Shaping a minibinder against a hydrogenase maturation protease

A leucine on one of the target's helices lies at the centre of this site, with a tyrosine a turn away and acidic and polar residues nearby. The target is the hydrogenase maturation protease of a Marinimicrobia bacterium, possibly just one domain of it, and the binder is a 64-residue minibinder. Every structure and outcome here is a model's prediction, and none comes from an experiment.

The target sequence: MNFSQLKCYIDRSGYRKILLLGLGNEFRGDDQAGLLLAKVLKERLASDYDINLVLAGTNPENYLDKIIEFAPDVVFVVDSADMKEEPGVVRMVNRSDLDGNLFSTHAFSPGLIEDYVRSQIDCEFKYLLIQGRSFLLGHPISNEVKKSIEEFR

The starting binder: MSEAERLRKRLLKGLRKLERKFKRRGDTRKVNFVRTAISIVEDIESDKVFFKFAKFLIRQIKRL

This is the structural model for those sequences.
């Protein structure tokens, strides 16, 4: 998926209020990719939509009030994953498309956050996942993943 | 100890008991759910959010 495909999807869906929920760990290689991609998407989308960026890191539970108060049409959970794709591949999936293994590199599953938010407000959740190469502590973001993120700029 | 902290302590005690139960049964999906719930319950800073989430979580647990 590239930016044009994402924007086409958003426009076709009628979303106007969008919350970008960036997840990841800045100290674990490509595990920071969700945070970086969310920042780039905020910059690119902000002129066309009502965008709120929440860089939640590994603690999205401390931003639940922010999400609910904004009352978005959609929450895009932006995160890195092991989808068995080439590093830097970006995919948008529904929660029902998720394999439990897609989030095995994180101690946290976003599904319970989705269930809680949707119990409080009427919004959609979509998962924007970027394939990481390496998640090792102290490693920088890989070149392939960094290049892919910059193509969304 | 605040009312929120008393409830948090009780809820965590119950969740850890459920985690051990589901581990013994080999029920990986329920273990992952309970572990995620424990992490969230431990980390919620706002008492207002905590009470709302705890109420929601107790309802979800009844469906397990």
């Amino acid at each position: 998926m590239n930016f044009s495909q994402l924007k086409c999807y958003i426009d076709r869906s009628g979303y106007r209020k969008i919350l970008l929920l960036g997840l990841g760990n800045e100290f674990r290689g490509d595990d920071q990719a969700g945070l970086l991609l969310a920042k780039v998407l905020k910059e690119r989308l902000a002129s066309d939509y009502d965008i709120n960026l929440v860089l939640a890191g590994t603690n999205p539970e401390n931003y639940l009030d922010k999400i609910i108060e904004f009352a978005p049409d959609v929450v895009f959970v932006v995160d890195s994953a092991d989808m068995k794709e080439e590093p830097g591949v970006v995919r948008m999936v529904n929660r029902s498309d998720l394999d439990g293994n897609l989030f095995s590199t994180h101690a946290f599953s976003p599904g319970l956050i989705e269930d809680y938010v949707r119990s409080q407000i009427d919004c959609e959740f979509k998962y924007l996942l970027i394939q990481g190469r390496s998640f090792l502590l102290g490693h920088p973001i890989s070149n392939e993943v960094k290049k892919s993120i910059e193509e969304f700029r | 100890m605040s009312e929120a902290e008393r409830l948090r302590k009780r809820l965590l005690k119950g969740l850890r008991k459920l985690e051990r139960k589901f581990k013994r049964r080999g029920d990986t999906r329920k273990v992952n759910f309970v572990r995620t719930a424990i992490s969230i319950v431990e980390d919620i800073e706002s008492d207002k959010v905590f009470f709302k989430f705890a109420k929601f979580l107790i309802r979800q647990i009844k469906r397990l």

The binder meets that leucine, L112, and its surroundings with helix 2, helix 3 and the loop between them. Each candidate is made from the parent sequence, meaning the best design so far, and is compared with it.

1. Binder E45, in the loop, rests against target N62 and makes a backbone hydrogen bond to it. What does E45D do to the predicted affinity? It lowers it, so E45 stays. D45 only grazes N62. Since the charge is unchanged, the likely cause is that the shorter side chain supports this contact less well.

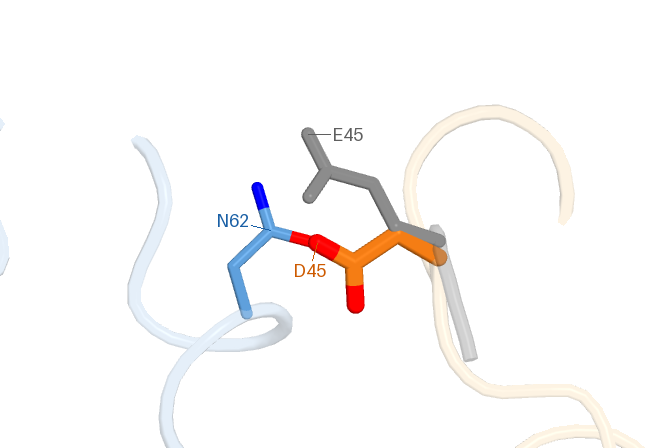
E45D beside target N62, with the old side chain in gray, the new one in orange and the target in blue. These views use one predicted model apiece and draw its polar contacts as dashes; a bond that most other predictions lack is treated as absent in the text.

2. Binder F53, on helix 3, lies against target L112 and Y116. Is the binder predicted to be worse after F53I? Yes, far worse, and the mutation is dropped. The candidate cannot be placed reliably on the target, so there are no new contacts to inspect. A branched aliphatic side chain may be a poor substitute for a flat ring here.

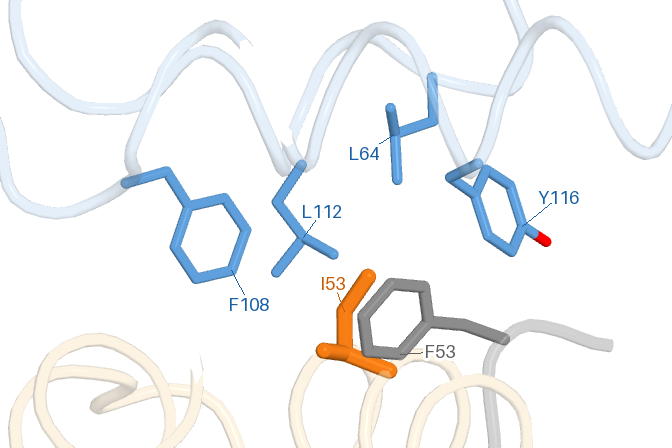
F53I with target L64, F108, L112 and Y116.

3. Binder F56, a turn further along helix 3, touches target L112, D115, Y116 and S119. What is the computed binding outcome of F56W? An improvement, and this candidate becomes the parent sequence. W56 keeps those neighbours and adds a hydrogen bond to S119. The indole probably helps by combining a broader ring with an NH donor that phenylalanine lacks.

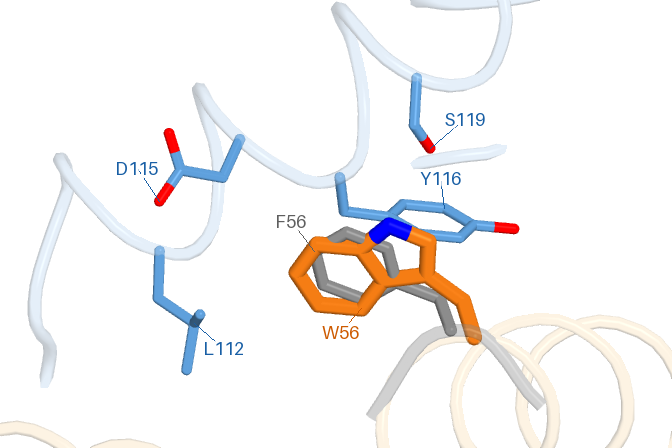
F56W with target L112, D115, Y116 and S119.

4. Binder V49, on helix 3, sits against target L64 and D65. Would you expect the V49Q candidate to bind less or more avidly than the parent sequence? Less avidly, by prediction, so V49 remains. Q49 still touches L64 and hydrogen-bonds to Y116 and the backbone of D65, while binder K52 gains a salt bridge to D65. These gains do not explain the decline, though burying a flexible polar side chain may cost more than its bonds repay.

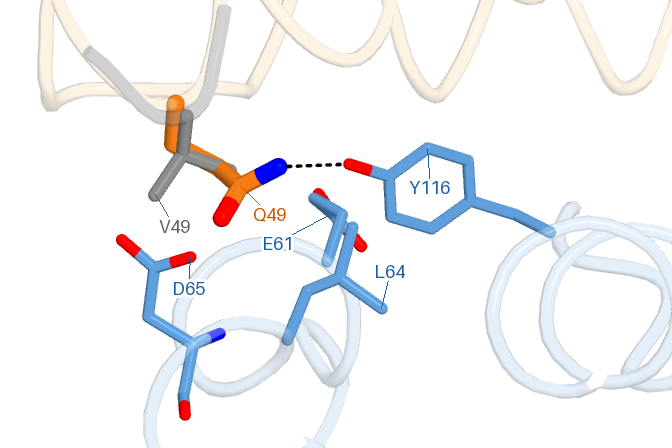
V49Q with target E61, L64, D65 and Y116.

5. Binder D43, at the end of helix 2, presses against the similarly charged target E61 and makes a backbone hydrogen bond to target N62. Does D43G weaken or strengthen the modelled association? It strengthens it, and the mutation is carried forward with F56W. G43 keeps the bond to N62, which needs no side chain, and loses the contact with E61. Relief of the repulsion between carboxylates is the likely benefit.

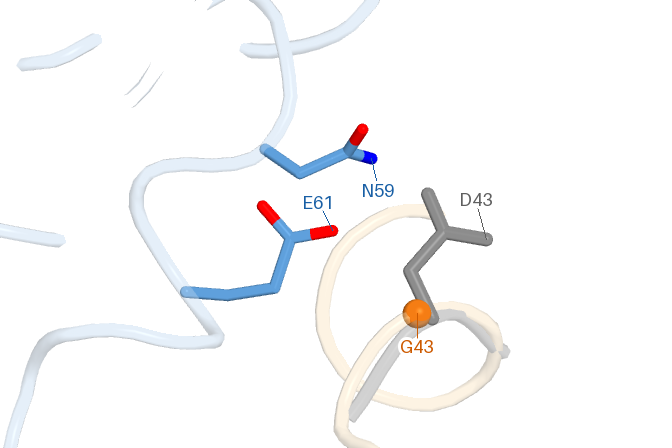
D43G with target N59 and E61.

6. In this parent sequence, binder F53 leans on target Y116. Is the F53M candidate a tighter or a looser binder? Looser in the prediction, so F53 is retained. M53 also touches Y116, so the contacts alone do not account for the difference. Perhaps a flexible chain fits against the tyrosine less snugly than a rigid ring does.

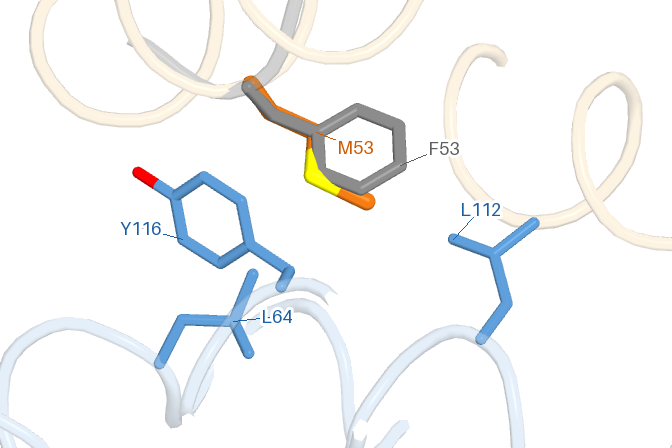
F53M with target L64, L112 and Y116.

7. Binder A37, on helix 2, scarcely reaches target L112. What does A37L do to the computed affinity? It lowers it sharply, and the alanine stays. L37 does make fuller contact with L112, but binder F33, T36 and I40 already gather around that residue. The extra bulk plausibly crowds them and keeps the helix from seating well.

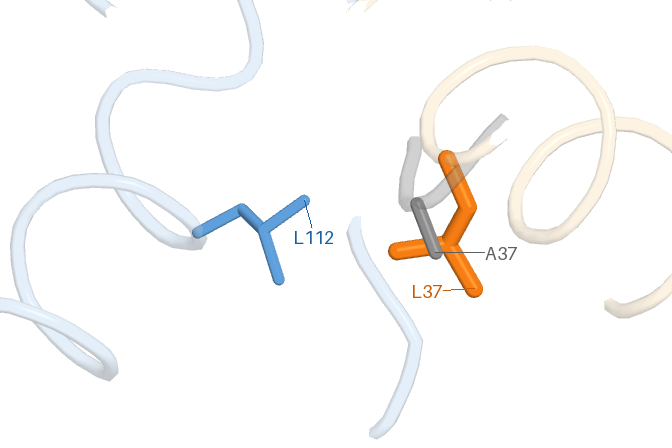
A37L beside target L112.

8. Binder I44, in the loop, lies along target E61. Is the I44K candidate expected to bind worse than the parent sequence? Yes, much worse, and it is set aside. Lysine might seem a natural partner for glutamate, yet no dependable bound arrangement emerges. The isoleucine may supply nonpolar packing, against the stem of E61 or within the binder, that a charged side chain cannot replace.

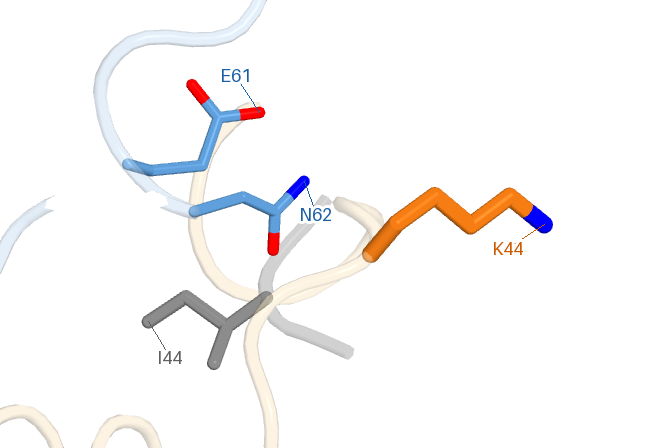
I44K laid onto the earlier design's pose, with target E61 and N62.

9. Binder W56 spans target L112, D115, Y116 and S119, hydrogen-bonding to the serine. What is the predicted effect of W56L on binding? A large reduction, so W56 is kept. The binder adopts a different pose, in which L56 touches only D115. Leucine is hydrophobic, but it seems to lack the broad, flat surface needed to cover this stretch of target helix.

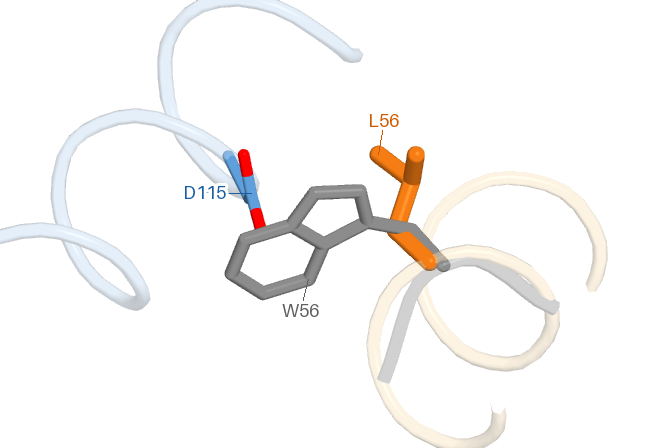
W56L with target D115, the old binder laid onto the new pose.

10. Binder F53 has target Y116 as its partner. Can you tell whether the F53W candidate is modelled to bind less or more avidly? Far less avidly, and the parent sequence stands. W53 reaches target E61, L64, L112, I113 and Y116 and hydrogen-bonds to the backbone of E61. However, binder V49 loses L64 and D65, and binder W56 no longer packs against S119. The larger ring appears to make room by prying its neighbours off the target.

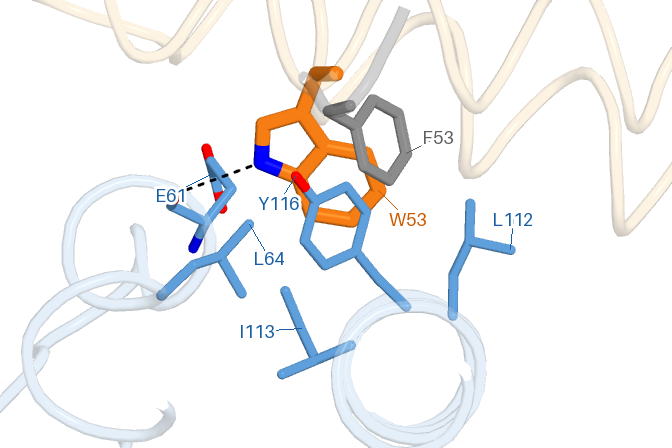
F53W with target E61, L64, L112, I113 and Y116.

11. Binder T36, on helix 2, contacts target F108, S109 and L112. Does T36V weaken or strengthen the predicted association? It does neither, and the mutation is not adopted. V36 holds on to S109 and L112 but gives up F108. Valine has nearly the shape of threonine, which suggests that the hydroxyl, as threonine holds it, contributes little.

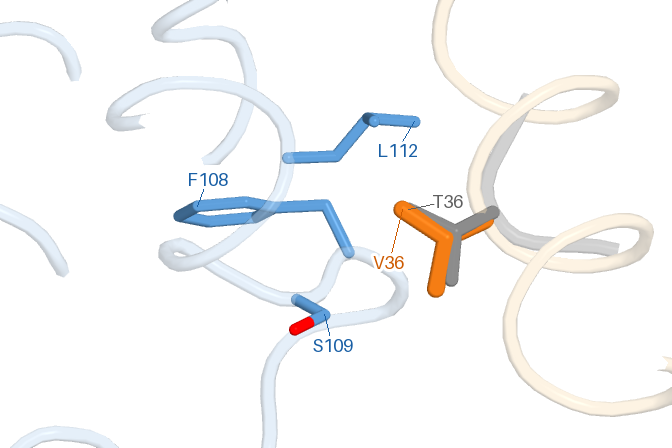
T36V with target F108, S109 and L112.

12. Binder T36 therefore still meets target F108, S109 and L112. Relative to the parent sequence, is the T36S candidate tighter or looser? Tighter, as computed, and T36S joins D43G+F56W in the parent sequence. S36 touches L112 and hydrogen-bonds to the backbone of S109. Without the methyl branch, the hydroxyl is probably freer to turn toward that backbone.

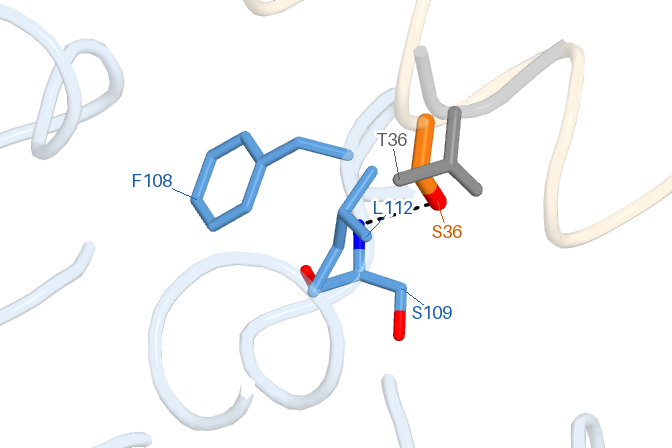
T36S with target F108, S109 and L112.

13. Binder W56 continues to cover target L112, D115, Y116 and S119, with its hydrogen bond intact. What does W56D do to the expected affinity? It lowers it greatly, so the tryptophan remains. The model finds no trustworthy placement for this candidate. Aspartate removes the ring and would bring a negative charge close to D115, and either change could be responsible.

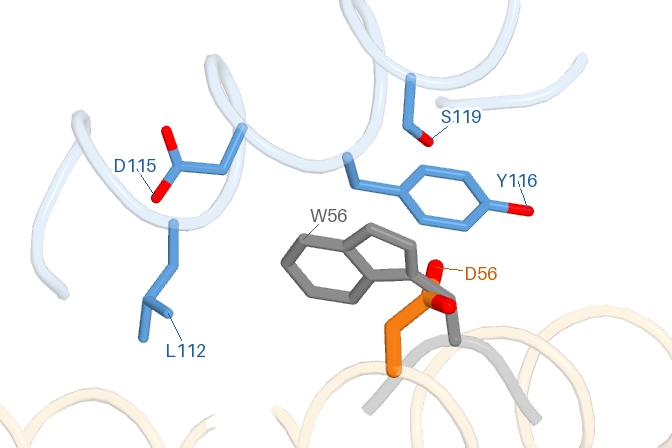
W56D with target L112, D115, Y116 and S119.

14. Binder E45 meets target N62 through packing and a backbone hydrogen bond. What is the modelled binding outcome of E45L? No meaningful shift, and the parent sequence keeps E45. L45 preserves both interactions, so the charge looks dispensable. Glutamate and leucine both offer more nonpolar surface than aspartate, which may be why they maintain the contact.

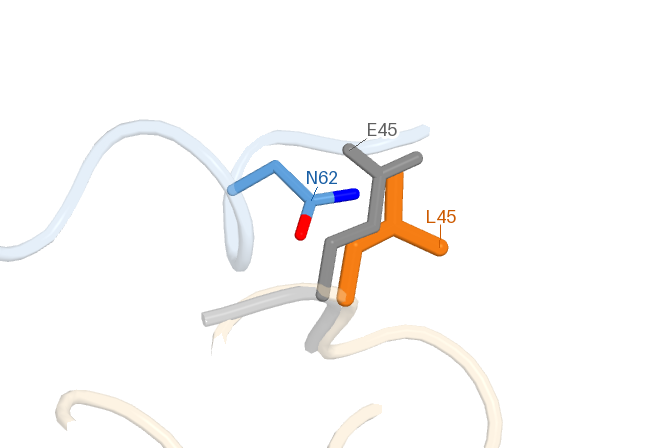
E45L beside target N62.

15. Binder F33, on helix 2, rests on target L112. Is the binder any worse after F33Y? No, it is predicted to bind about the same, and F33 stays. Y33 rests on L112 as well. Presumably the ring does the work and the added hydroxyl neither helps nor intrudes.

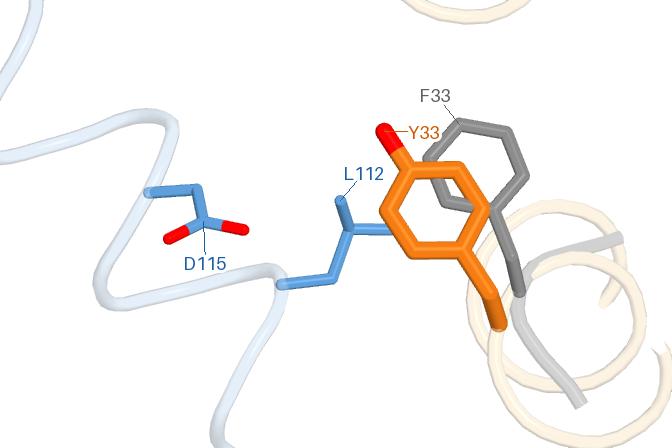
F33Y with target L112 and D115.

16. Binder F53 still touches target Y116, now in a parent sequence that carries S36. Would you say the F53M candidate binds less or more avidly in this setting? Less avidly, the prediction says, and it is not kept. M53 retains Y116, binder N32 gains contact with target F108, and binder S36 hydrogen-bonds to that residue's backbone, but binder V49 loses target L64 and D65. The binder may tilt toward helix 2 at the expense of helix 3.

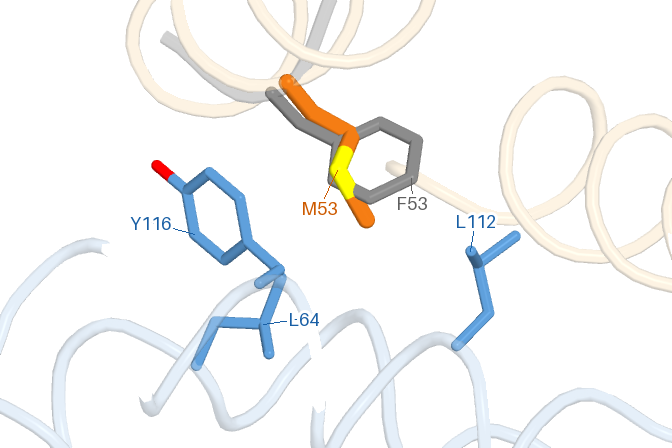
F53M with target L64, L112 and Y116.

The best design overall is T36S+D43G+F56W, which is predicted to bind far better than the starting binder and has a confidently modelled interface.

Its sequence: MSEAERLRKRLLKGLRKLERKFKRRGDTRKVNFVRSAISIVEGIESDKVFFKFAKWLIRQIKRL

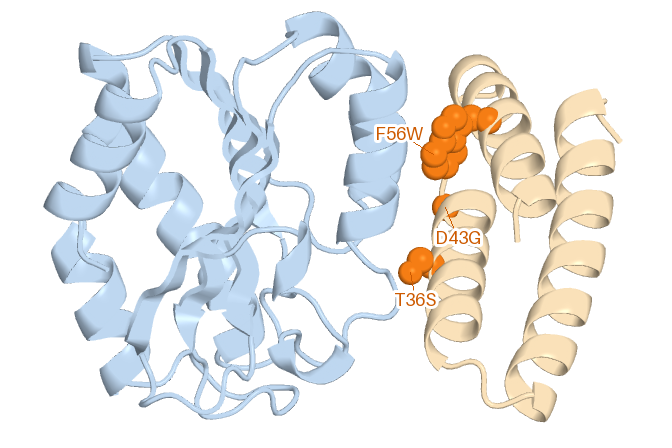
The whole final complex, with the target in pale blue, the binder in pale orange and the side chains changed by T36S+D43G+F56W as orange spheres.

So what does this target want from a binder? On helix 3, the predictions favor aromatic rings sized to their places: tryptophan at binder position 56, covering target L112, D115, Y116 and S119, and phenylalanine at 53, against target Y116. At 49, beside target L64 and D65, they prefer compact valine to glutamine.

On helix 2, they favor serine at 36 to bond with the backbone of target S109, a small residue at 37, and glycine over aspartate at 43, near target E61. Either phenylalanine or tyrosine serves at 33. Binder I40 lies against target E61, L112 and I113, though no alternative to it is tested. In the loop, the predictions favor keeping nonpolar I44 and accept glutamate or leucine at 45, with the backbone bonds to target N62 preserved.

They disfavor losing either ring on helix 3, adding bulk at 37 or 53, and placing lysine at 44 or aspartate at 45. Extra contacts alone do not ensure better predicted binding, especially when they come at the cost of a neighbour's packing.